# Shaping a helical minibinder for a DUF1795 protein

A tryptophan near the end of a strand is the landmark of the binding site on the DUF1795 domain-containing protein from an unclassified Nocardioides. Around it, helices and strands form a largely hydrophobic surface with acidic residues along the rim. The binder has 64 residues in three helices, and helix 2 lies across this surface.

Target sequence: MTTENAPTWANVTLSDLLLSLQVPDGWEAEPEEYAVTLRGPSDEDYTPTVTLQEGEPEEPGHDWWLDFTEQIVGHLIDSSPGFELVGQREFRLSSLDAEVYAVTAHWESADPRVPETTQLQAWIWAGSTRMYSFSASTSVAHEERDLPVFDHMLDSVRLLPARP

Starting binder sequence: MESFERELAALMKAVEKAMEEGESPRLVRNVARFVVYFFFPNAKPEERRKVFEELERFIEEYRR

Computed backbone of the complex, before any changes:
């Protein structure tokens, strides 16, 4: 059981995305158009990252995320022999009754500069009008340290009310 | 560098195939944006920007 080095958490509001979450102290935010990338300690060749990205939801309907998931996972399996799906979970964020679907995967890039990574990808749906992507990445060598951090960040997401 | 360009080319072929098969442009856009951050989280900023520009251009051309 790895319980050491629990981070100190800061509440961060990403107002352009209308959401907030807890982020470890010392992580840096890099805003982009429709996205924010949060980067952890960067003294190594691989920097743990979490990117939150606003998406464009499909038509209103409960099947959208199933079709979306099947296409992404199928594409990754078919096109990426180094890709391995490790796990998945579905849950709701308590703050706004938003549905979350999350997958964890290992990825071995053909680029020798990139170590094998552990990826946590999640999609968050609040009704028919708001959708976000949560993309977290670290090396497999650091997954025991970083996956619990990513899980906490994801579980801490609060969707702020849409503006009139 | 060559492997980055090879993976990008494979991504663009998959996007093209999805568009040819009639998949929703919105769904294809969401998949493409996910794949950029999923596969290239440590790409240089210029490389990531280039990928986003190519993906958006490609998707928009198919919608015409």
């Amino acid at each position: 059981m790895t319980t050491e080095n629990a981070p100190t958490w800061a509440n961060v509001t990403l107002s352009d995305l209308l959401l907030s979450l807890q982020v470890p102290d010392g992580w840096e935010a890099e805003p982009e158009e429709y996205a924010v990338t949060l980067r952890g300690p960067s003294d190594e060749d691989y920097t743990p990252t979490v990117t939150l990205q606003e998406g464009e939801p499909e038509e209103p309907g409960h099947d959208w995320w199933l079709d979306f998931t099947e296409q992404i996972v199928g594409h990754l399996i078919d096109s990426s022999p180094g890709f391995e799906l490790v796990g998945q979970r579905e849950f709701r964020l308590s703050s706004l009754d938003a549905e979350v679907y999350a997958v964890t995967a290992h990825w071995e890039s053909a680029d020798p500069r990139v170590p094998e990574t552990t990826q946590l990808q999640a999609w968050i749906w609040a009704g028919s009008t708001r959708m976000y992507s949560f993309s977290a990445s670290t090396s497999v060598a650091h997954e025991e340290r970083d996956l619990p951090v990513f899980d906490h960040m994801l579980d801490s997401v609060r969707l702020l009310p849409a503006r009139p | 560098m060559e492997s980055f360009e090879r993976e990008l080319a494979a991504l663009m072929k998959a996007v093209e195939k999805a568009m040819e098969e009639g998949e929703s442009p919105r769904l294809v856009r969401n998949v493409a944006r996910f794949v950029v951050y999923f596969f290239f989280p440590n790409a240089k900023p210029e490389e990531r920007r280039k990928v986003f520009e190519e993906l958006e251009r490609f998707i928009e051309e198919y919608r015409r």

The structures and effects described here all come from computation, not experiment. Each mutant is made from the parent sequence, meaning the best design so far, and is compared with it. Mutations always refer to the binder.

## Helix 2 and its surroundings

Ala14Val with Arg26Lys is predicted to make the binder tighter than the starting design. In helix 1, alanine has no lasting contact, whereas valine reaches the target's His75, as the binder's Lys17 now does too. In helix 2, lysine lies against the target's Glu56 and Glu58 just as arginine does. The added packing is a plausible cause, though neither mutation is tested alone. Both enter the parent sequence.

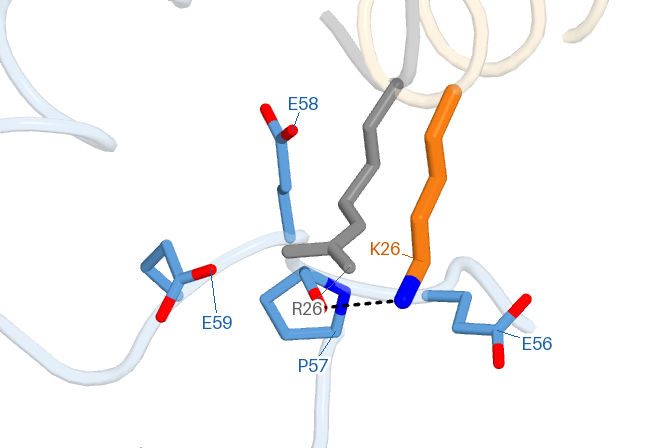
Arg26Lys beside the target's Glu56 and Glu58, with the old side chain gray, the new one orange and target residues blue. The close-ups each come from a single predicted structure, whose polar contacts are dashed; the description keeps to bonds found in a majority of the models.

With Phe38Leu and Asn42Glu, the binder likely ranks below the parent sequence. Phe38, late in helix 2, nestles among the target's Leu76, Phe83, Trp107 and Gln119, and Asn42, in the following loop, hydrogen-bonds to the target's Tyr46 and the backbone of Thr47. The mutant has no reliably modelled binding position, so the loss cannot be traced to either change. Both are dropped.

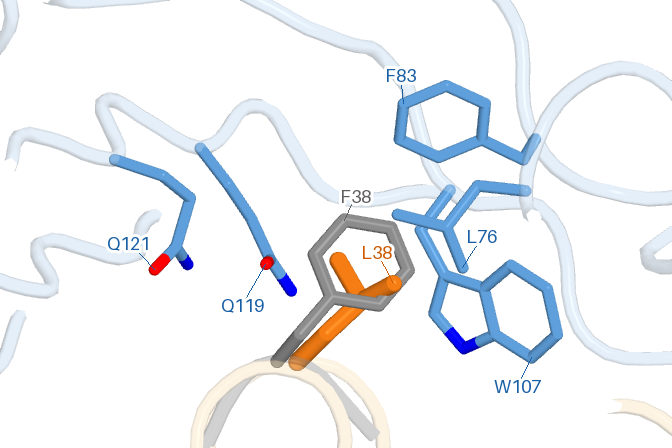
Phe38Leu among the target's Leu76, Phe83, Trp107 and Gln119.

From what the model says, Lys13Leu likely has no effect on binding. This helix 1 lysine only grazes the target's Ser79, and leucine finds no regular partner. A hydrophobic side chain presumably gains little where it has nothing to lie against. The parent sequence keeps Lys13.

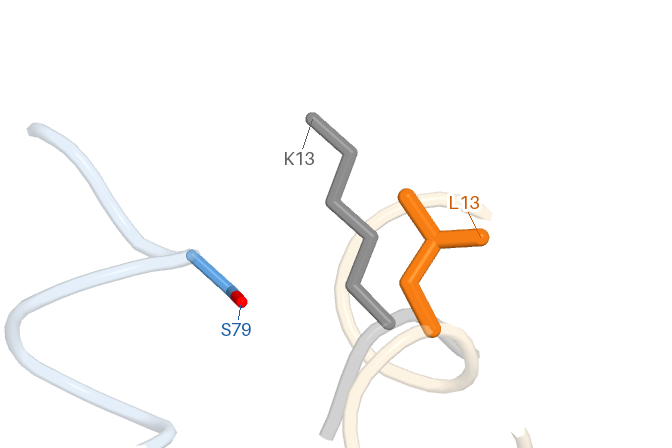
Lys13Leu near the target's Ser79.

With Leu27Pro and Asn42Leu, the predicted hold on the target loosens. Leu27, early in helix 2, rests on the target's Trp64 and Phe68; proline keeps Trp64 but trades Phe68 for Glu58. Leu42 lies against the target's Tyr46 and Thr47, but its side chain cannot form the hydrogen bonds of asparagine. Those lost bonds or the backbone constraint of proline could be responsible, and neither mutation is kept.

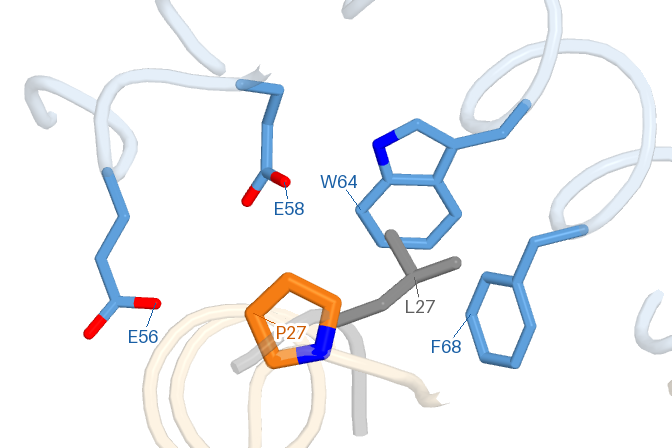
Leu27Pro near the target's Glu58, Trp64 and Phe68.

Asn42Gln with Arg48Val is predicted to leave binding neither tighter nor looser. Glutamine preserves the packing on the target's Tyr46 and the hydrogen bond to the Thr47 backbone. In helix 3, valine gives up arginine's salt bridge to the target's Glu32 and hydrogen bond to Thr37, but also removes a positive charge from beside the target's Arg39. These effects may cancel. The parent sequence stays as it is.

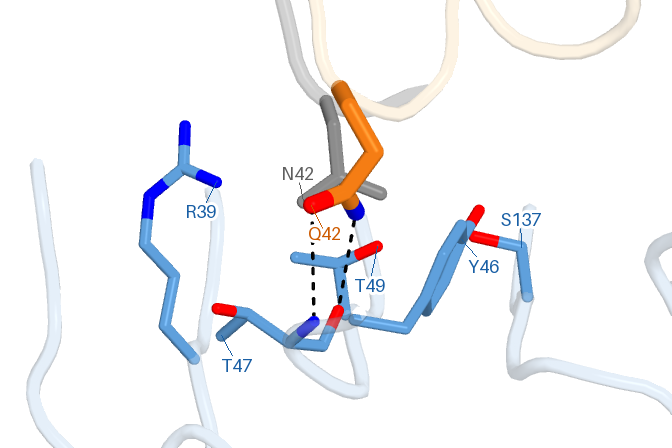
Asn42Gln beside the target's Tyr46 and Thr47.

With Val31Ala and Phe38Ile, the binder is expected to rank below the parent sequence. Val31, midway along helix 2, packs against the target's Phe68 and Ile72, so the pair shrinks two hydrophobic side chains on the same helix. That may remove too much packing at once, but the model gives no dependable complex in which to check. The mutant is set aside.

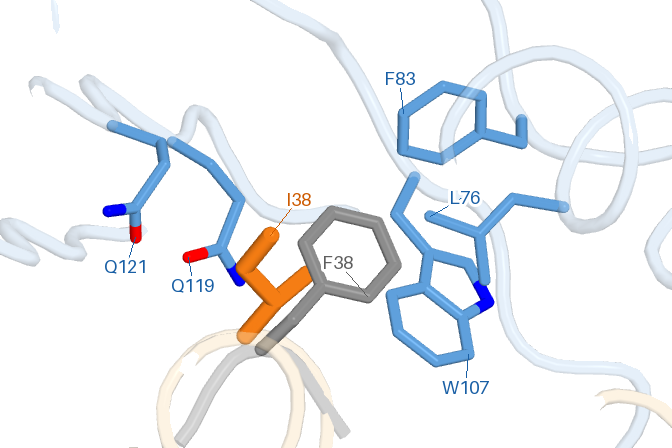
Phe38Ile among the target's Leu76, Phe83, Trp107 and Gln119.

According to the model, Glu21Ser likely leaves binding unchanged. Glu21, near the end of helix 1, just brushes the target's Gln71 and His75, and the shorter serine makes no lasting contact. So marginal an interaction apparently contributes little. Glu21 remains.

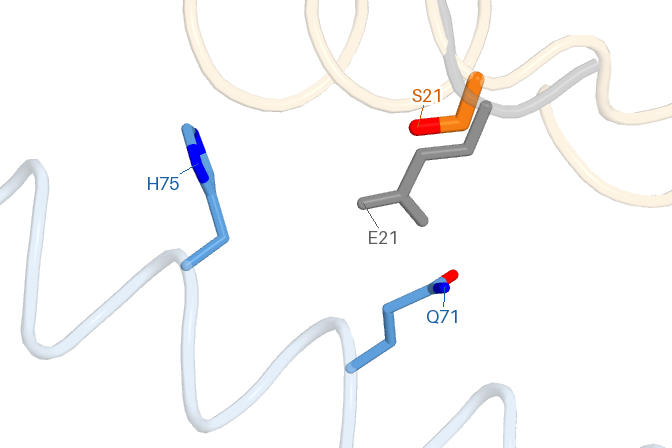
Glu21Ser near the target's Gln71 and His75.

## The aromatic face of helix 2

With Phe34Ile and Phe39Ile, the binder's modelled grip loosens. Phe34 lies against the target's Ile72 and Trp123; isoleucine keeps Trp123 and exchanges Ile72 for Ser133. Phe39 spans the target's Leu76, Ser80 and Trp107, and its replacement no longer reaches Ser80. Branched side chains probably cover less of these surfaces than flat rings do, although the two positions cannot be judged separately. Both phenylalanines stay.

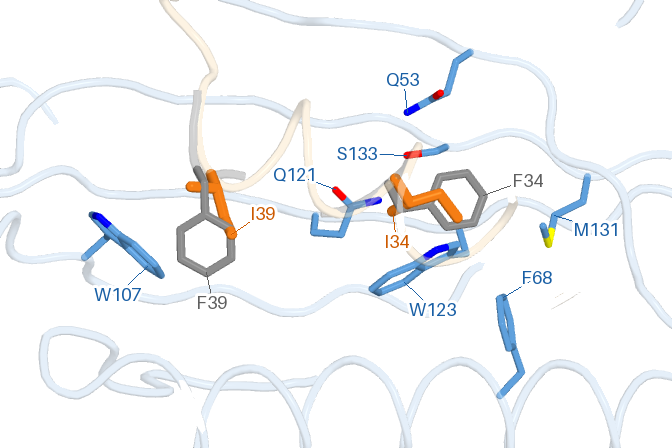
Phe34Ile and Phe39Ile with the target's Phe68, Trp107, Trp123 and Ser133.

Arg33Glu with Phe39Leu likely makes a looser binder than the parent sequence, and the model cannot place it on the target with confidence. Arg33 normally lies along the target's Tyr34 and Gln53, in a region with several glutamates, where a negative charge could be repelled. Leucine also removes the ring that rests on the target's Trp107. Either could explain the result, and both are discarded.

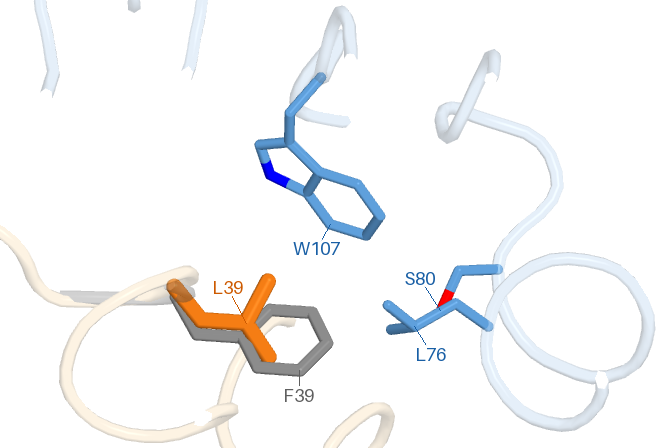
Phe39Leu beside the target's Leu76, Ser80 and Trp107.

With Glu7Asp, Ala10Gln, Phe38Pro and Asn42Gln, the binder is predicted to rank above the parent sequence. In helix 1, Asp7 keeps glutamate's contact with the target's Trp107 and hydrogen bond to Ser109, and adds a bond to the Ala110 backbone. Gln10 skims the target's Ser79, Ser80 and Pro81. Pro38 gives up the ring's packing and touches the target's Gln121, while the backbone hydrogen bond to Gln119 survives. Gln42 still bonds to the target's Thr47 backbone.

Elsewhere, the binder's Val14 gains the target's Leu76, and its Phe34 gains Gln53 and Glu54. No single mutation can take the credit, but an aromatic ring at position 38 is evidently dispensable in this setting. All four are carried forward.

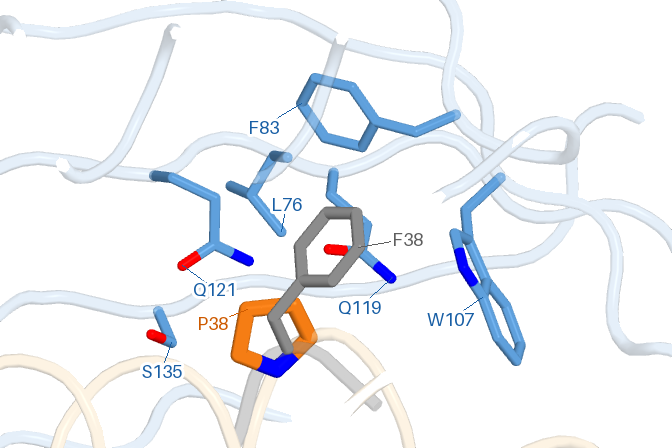
Phe38Pro among the target's Phe83, Trp107, Gln119 and Gln121.

## Facing the target's histidine helix

From what the model says, Val14Phe likely diminishes binding. Valine touches both His75 and Leu76 of the target, whereas phenylalanine touches only His75. The binder's Asp7 also loses its packing on the target's Ser109. Since this is the sole mutation, the likely reading is that the ring is too bulky to seat between the helices. Val14 is retained.

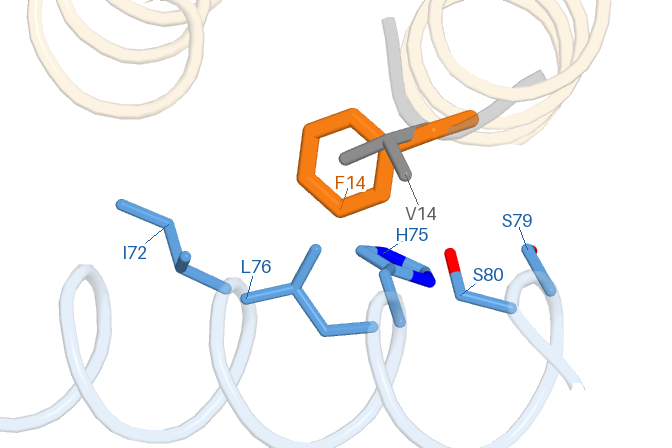
Val14Phe against the target's His75 and Leu76.

With Glu21Lys and Gln42Tyr, the computed hold on the target slackens. Lys21 remains peripheral, barely reaching the target's His75 and Asp78. Tyr42 loses glutamine's packing on the target's Tyr46 and Thr47, along with the hydrogen bond to the Thr47 backbone. Position 21 tolerates serine, which makes tyrosine the likelier cause, though the charge reversal is not excluded. Neither is adopted.

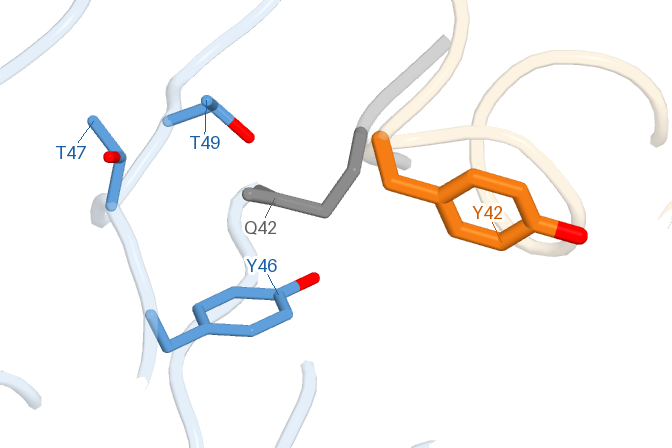
Gln42Tyr near the target's Tyr46 and Thr47.

Ala18Ile, Glu23Asp, Arg29Trp and Phe39Leu together are predicted to make the binder looser. Ile18 packs against the target's His75, which alanine only grazes. However, Asp23, in the loop before helix 2, loses glutamate's hydrogen bond to the target's Gln71, and Trp29 finds no partner where arginine brushes Glu56. Leu39 keeps the target's Trp107 but loses Leu76 and Ser80. These losses seem to outweigh the gain, and the parent sequence stands.

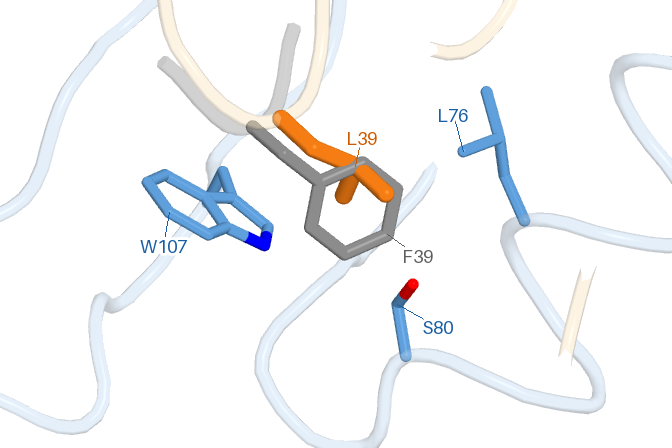
Phe39Leu with the target's Leu76, Ser80 and Trp107.

## The two ends of helix 2

With Leu27Ser and Asn30Leu, the binder likely ranks above the parent sequence. Ser27 only brushes the target's Glu58 and Phe68, where leucine packs on Phe68. Leu30 rests on that same ring, giving up asparagine's contacts with the target's Gly55, Glu56 and Met131, including a backbone hydrogen bond. The binder's Glu23 switches its hydrogen bond from the target's Gln71 to His75.

The shrinking set of contacts does not explain the gain. One possibility is that covering an aromatic ring with leucine avoids the cost of burying a polar amide. Both mutations join the parent sequence.

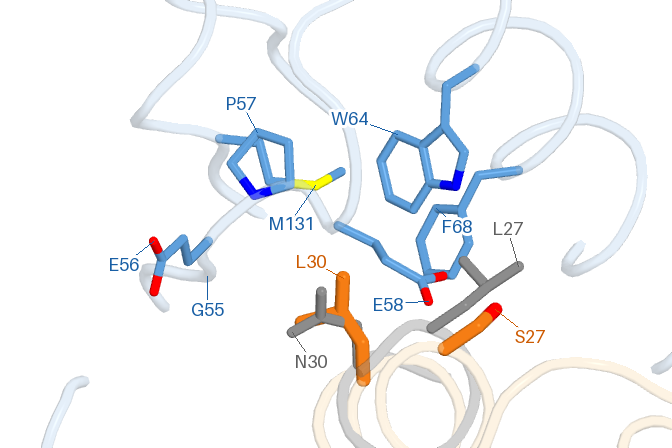
Asn30Leu and Leu27Ser around the target's Glu56, Glu58, Phe68 and Met131.

The model indicates that Pro38Ile likely enhances binding. Isoleucine keeps proline's contact with the target's Gln121 and backbone hydrogen bond to Gln119, and it also reaches Phe83. Added hydrophobic packing and a more regular helix are both plausible reasons. The same residue fares poorly alongside Val31Ala, but there it replaces phenylalanine in a different parent sequence. Ile38 is carried forward.

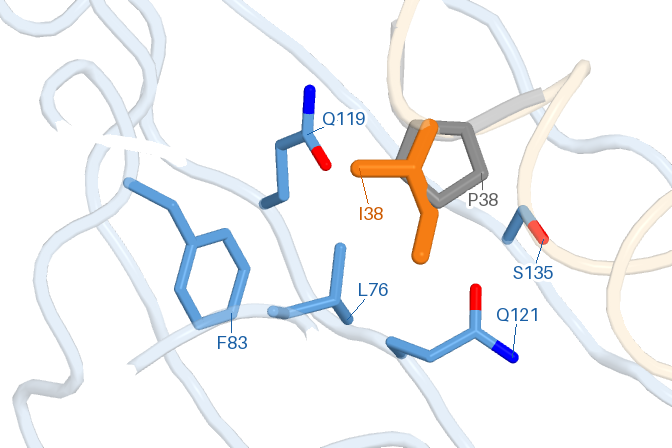
Pro38Ile beside the target's Phe83, Gln119 and Gln121.

## Helix 1 and the polar rim

With Ser3Gln, Lys17Gly, Leu30Val and Arg48Lys, the predicted hold on the target loosens sharply. Gln3 keeps the target's Asp111 but loses Ala110. Gly17 all but abandons the target's His75, and glycine tends to destabilize a helix. Val30 still touches the target's Phe68, though with a shorter side chain. Lys48 keeps the salt bridge to the target's Glu32 but not the hydrogen bond to Thr37. Several small losses may add up here, and all four mutations are rejected.

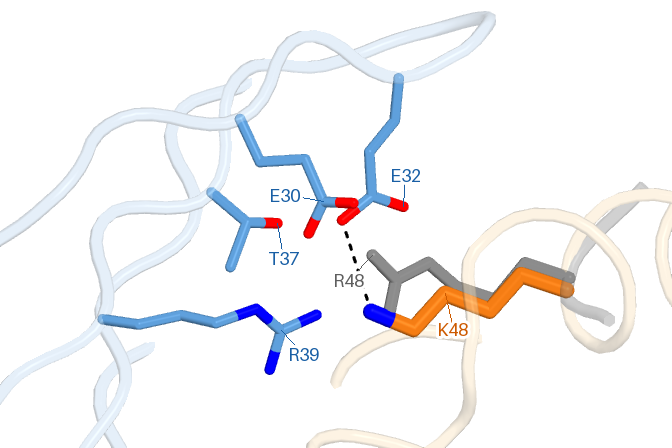
Arg48Lys among the target's Glu32, Thr37 and Arg39.

Lys17Arg with Ala18Leu is expected to make a looser binder than the parent sequence. Arginine lies on the target's His75 as lysine does, and Leu18 packs on Gln71 and His75, which is more than alanine manages. Nearby hydrogen bonds rearrange, and the binder's Arg48 loses its bond to the target's Thr37. The contacts offer no clear explanation, though crowding around the histidine is possible. Neither mutation is kept.

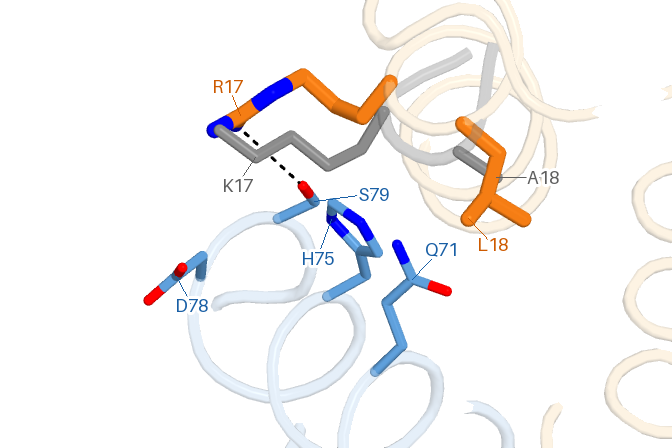
Lys17Arg and Ala18Leu near the target's Gln71 and His75.

With Asp7Ile and Val35Tyr, the binder is computed to rank below the parent sequence. Ile7 lies against the target's Ala110 and Asp111, forfeiting aspartate's packing on Trp107 and hydrogen bonds to Ser109 and the Ala110 backbone. In helix 2, Tyr35 packs on the target's Ile72, His75 and Leu76 and bonds to that helix's backbone, which valine hardly reaches. These additions apparently fail to repay the lost polar contacts, or the ring itself may crowd the site. The mutant is dropped.

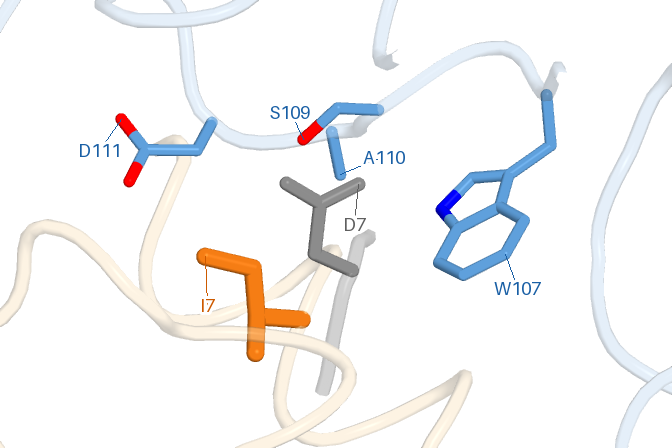
Asp7Ile beside the target's Trp107, Ser109, Ala110 and Asp111.

From what the model says, Val31Ala with Arg48Lys likely diminishes binding. Alanine still touches the target's Phe68 and Ile72, but offers less surface than valine. Lysine again keeps the salt bridge to the target's Glu32 and loses the bond to Thr37. Because removing Arg48 is tolerated in the mutant carrying Arg48Val, thinner packing at position 31 is the likelier cause, though it is not isolated. The parent sequence is unchanged.

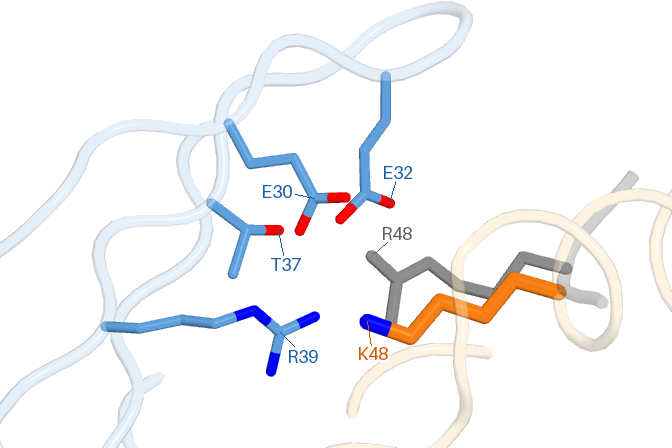
Arg48Lys with the target's Glu30, Glu32, Thr37 and Arg39.

## The assembled interface

The best design is the mutant that introduces Pro38Ile. Relative to the start, it carries Glu7Asp, Ala10Gln, Ala14Val, Arg26Lys, Leu27Ser, Asn30Leu, Phe38Ile and Asn42Gln. It is predicted to bind far better than the starting design, and its interface is modelled with confidence.

Final binder sequence: MESFERDLAQLMKVVEKAMEEGESPKSVRLVARFVVYIFFPQAKPEERRKVFEELERFIEEYRR

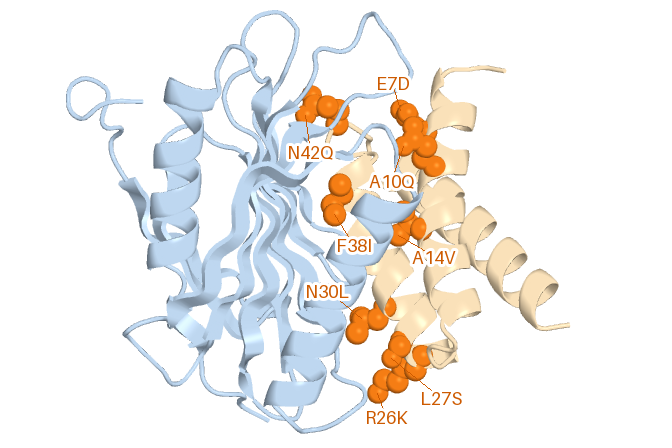
The whole final complex, with the target pale blue, the binder pale orange and side chains that differ from the start as orange spheres.

## What the target wants from a binder

The predictions favor a hydrophobic face on helix 2. The binder's Leu30 and Val31 cover the target's Phe68, its Phe34 meets Trp123 and Met131, its Ile38 reaches Phe83, and its Phe39 lies on Leu76 and Trp107. Position 38 can do without a ring, and there isoleucine is favored over proline. On helix 1, position 14 suits a compact valine against the target's His75 and Leu76.

Around this core, the predictions favor polar side chains that find specific partners. The binder's Asp7 bonds to the target's Ser109 and Ala110, and an amide at position 42 bonds to the target's Thr47 backbone. The binder's Lys26 and Ser27 meet the target's Glu56 and Glu58. Binder positions 13 and 21 appear to contribute little.

The clearest thing to avoid is phenylalanine at position 14. Evidence from combined mutations also argues against shrinking Val31, replacing the rings at 34 and 39, enlarging Ala18, putting a negative charge at 33, or placing hydrophobic side chains at 7 and 42. Extra contacts alone do not raise predicted affinity; the side chain also has to suit the space and polarity of the surface it meets.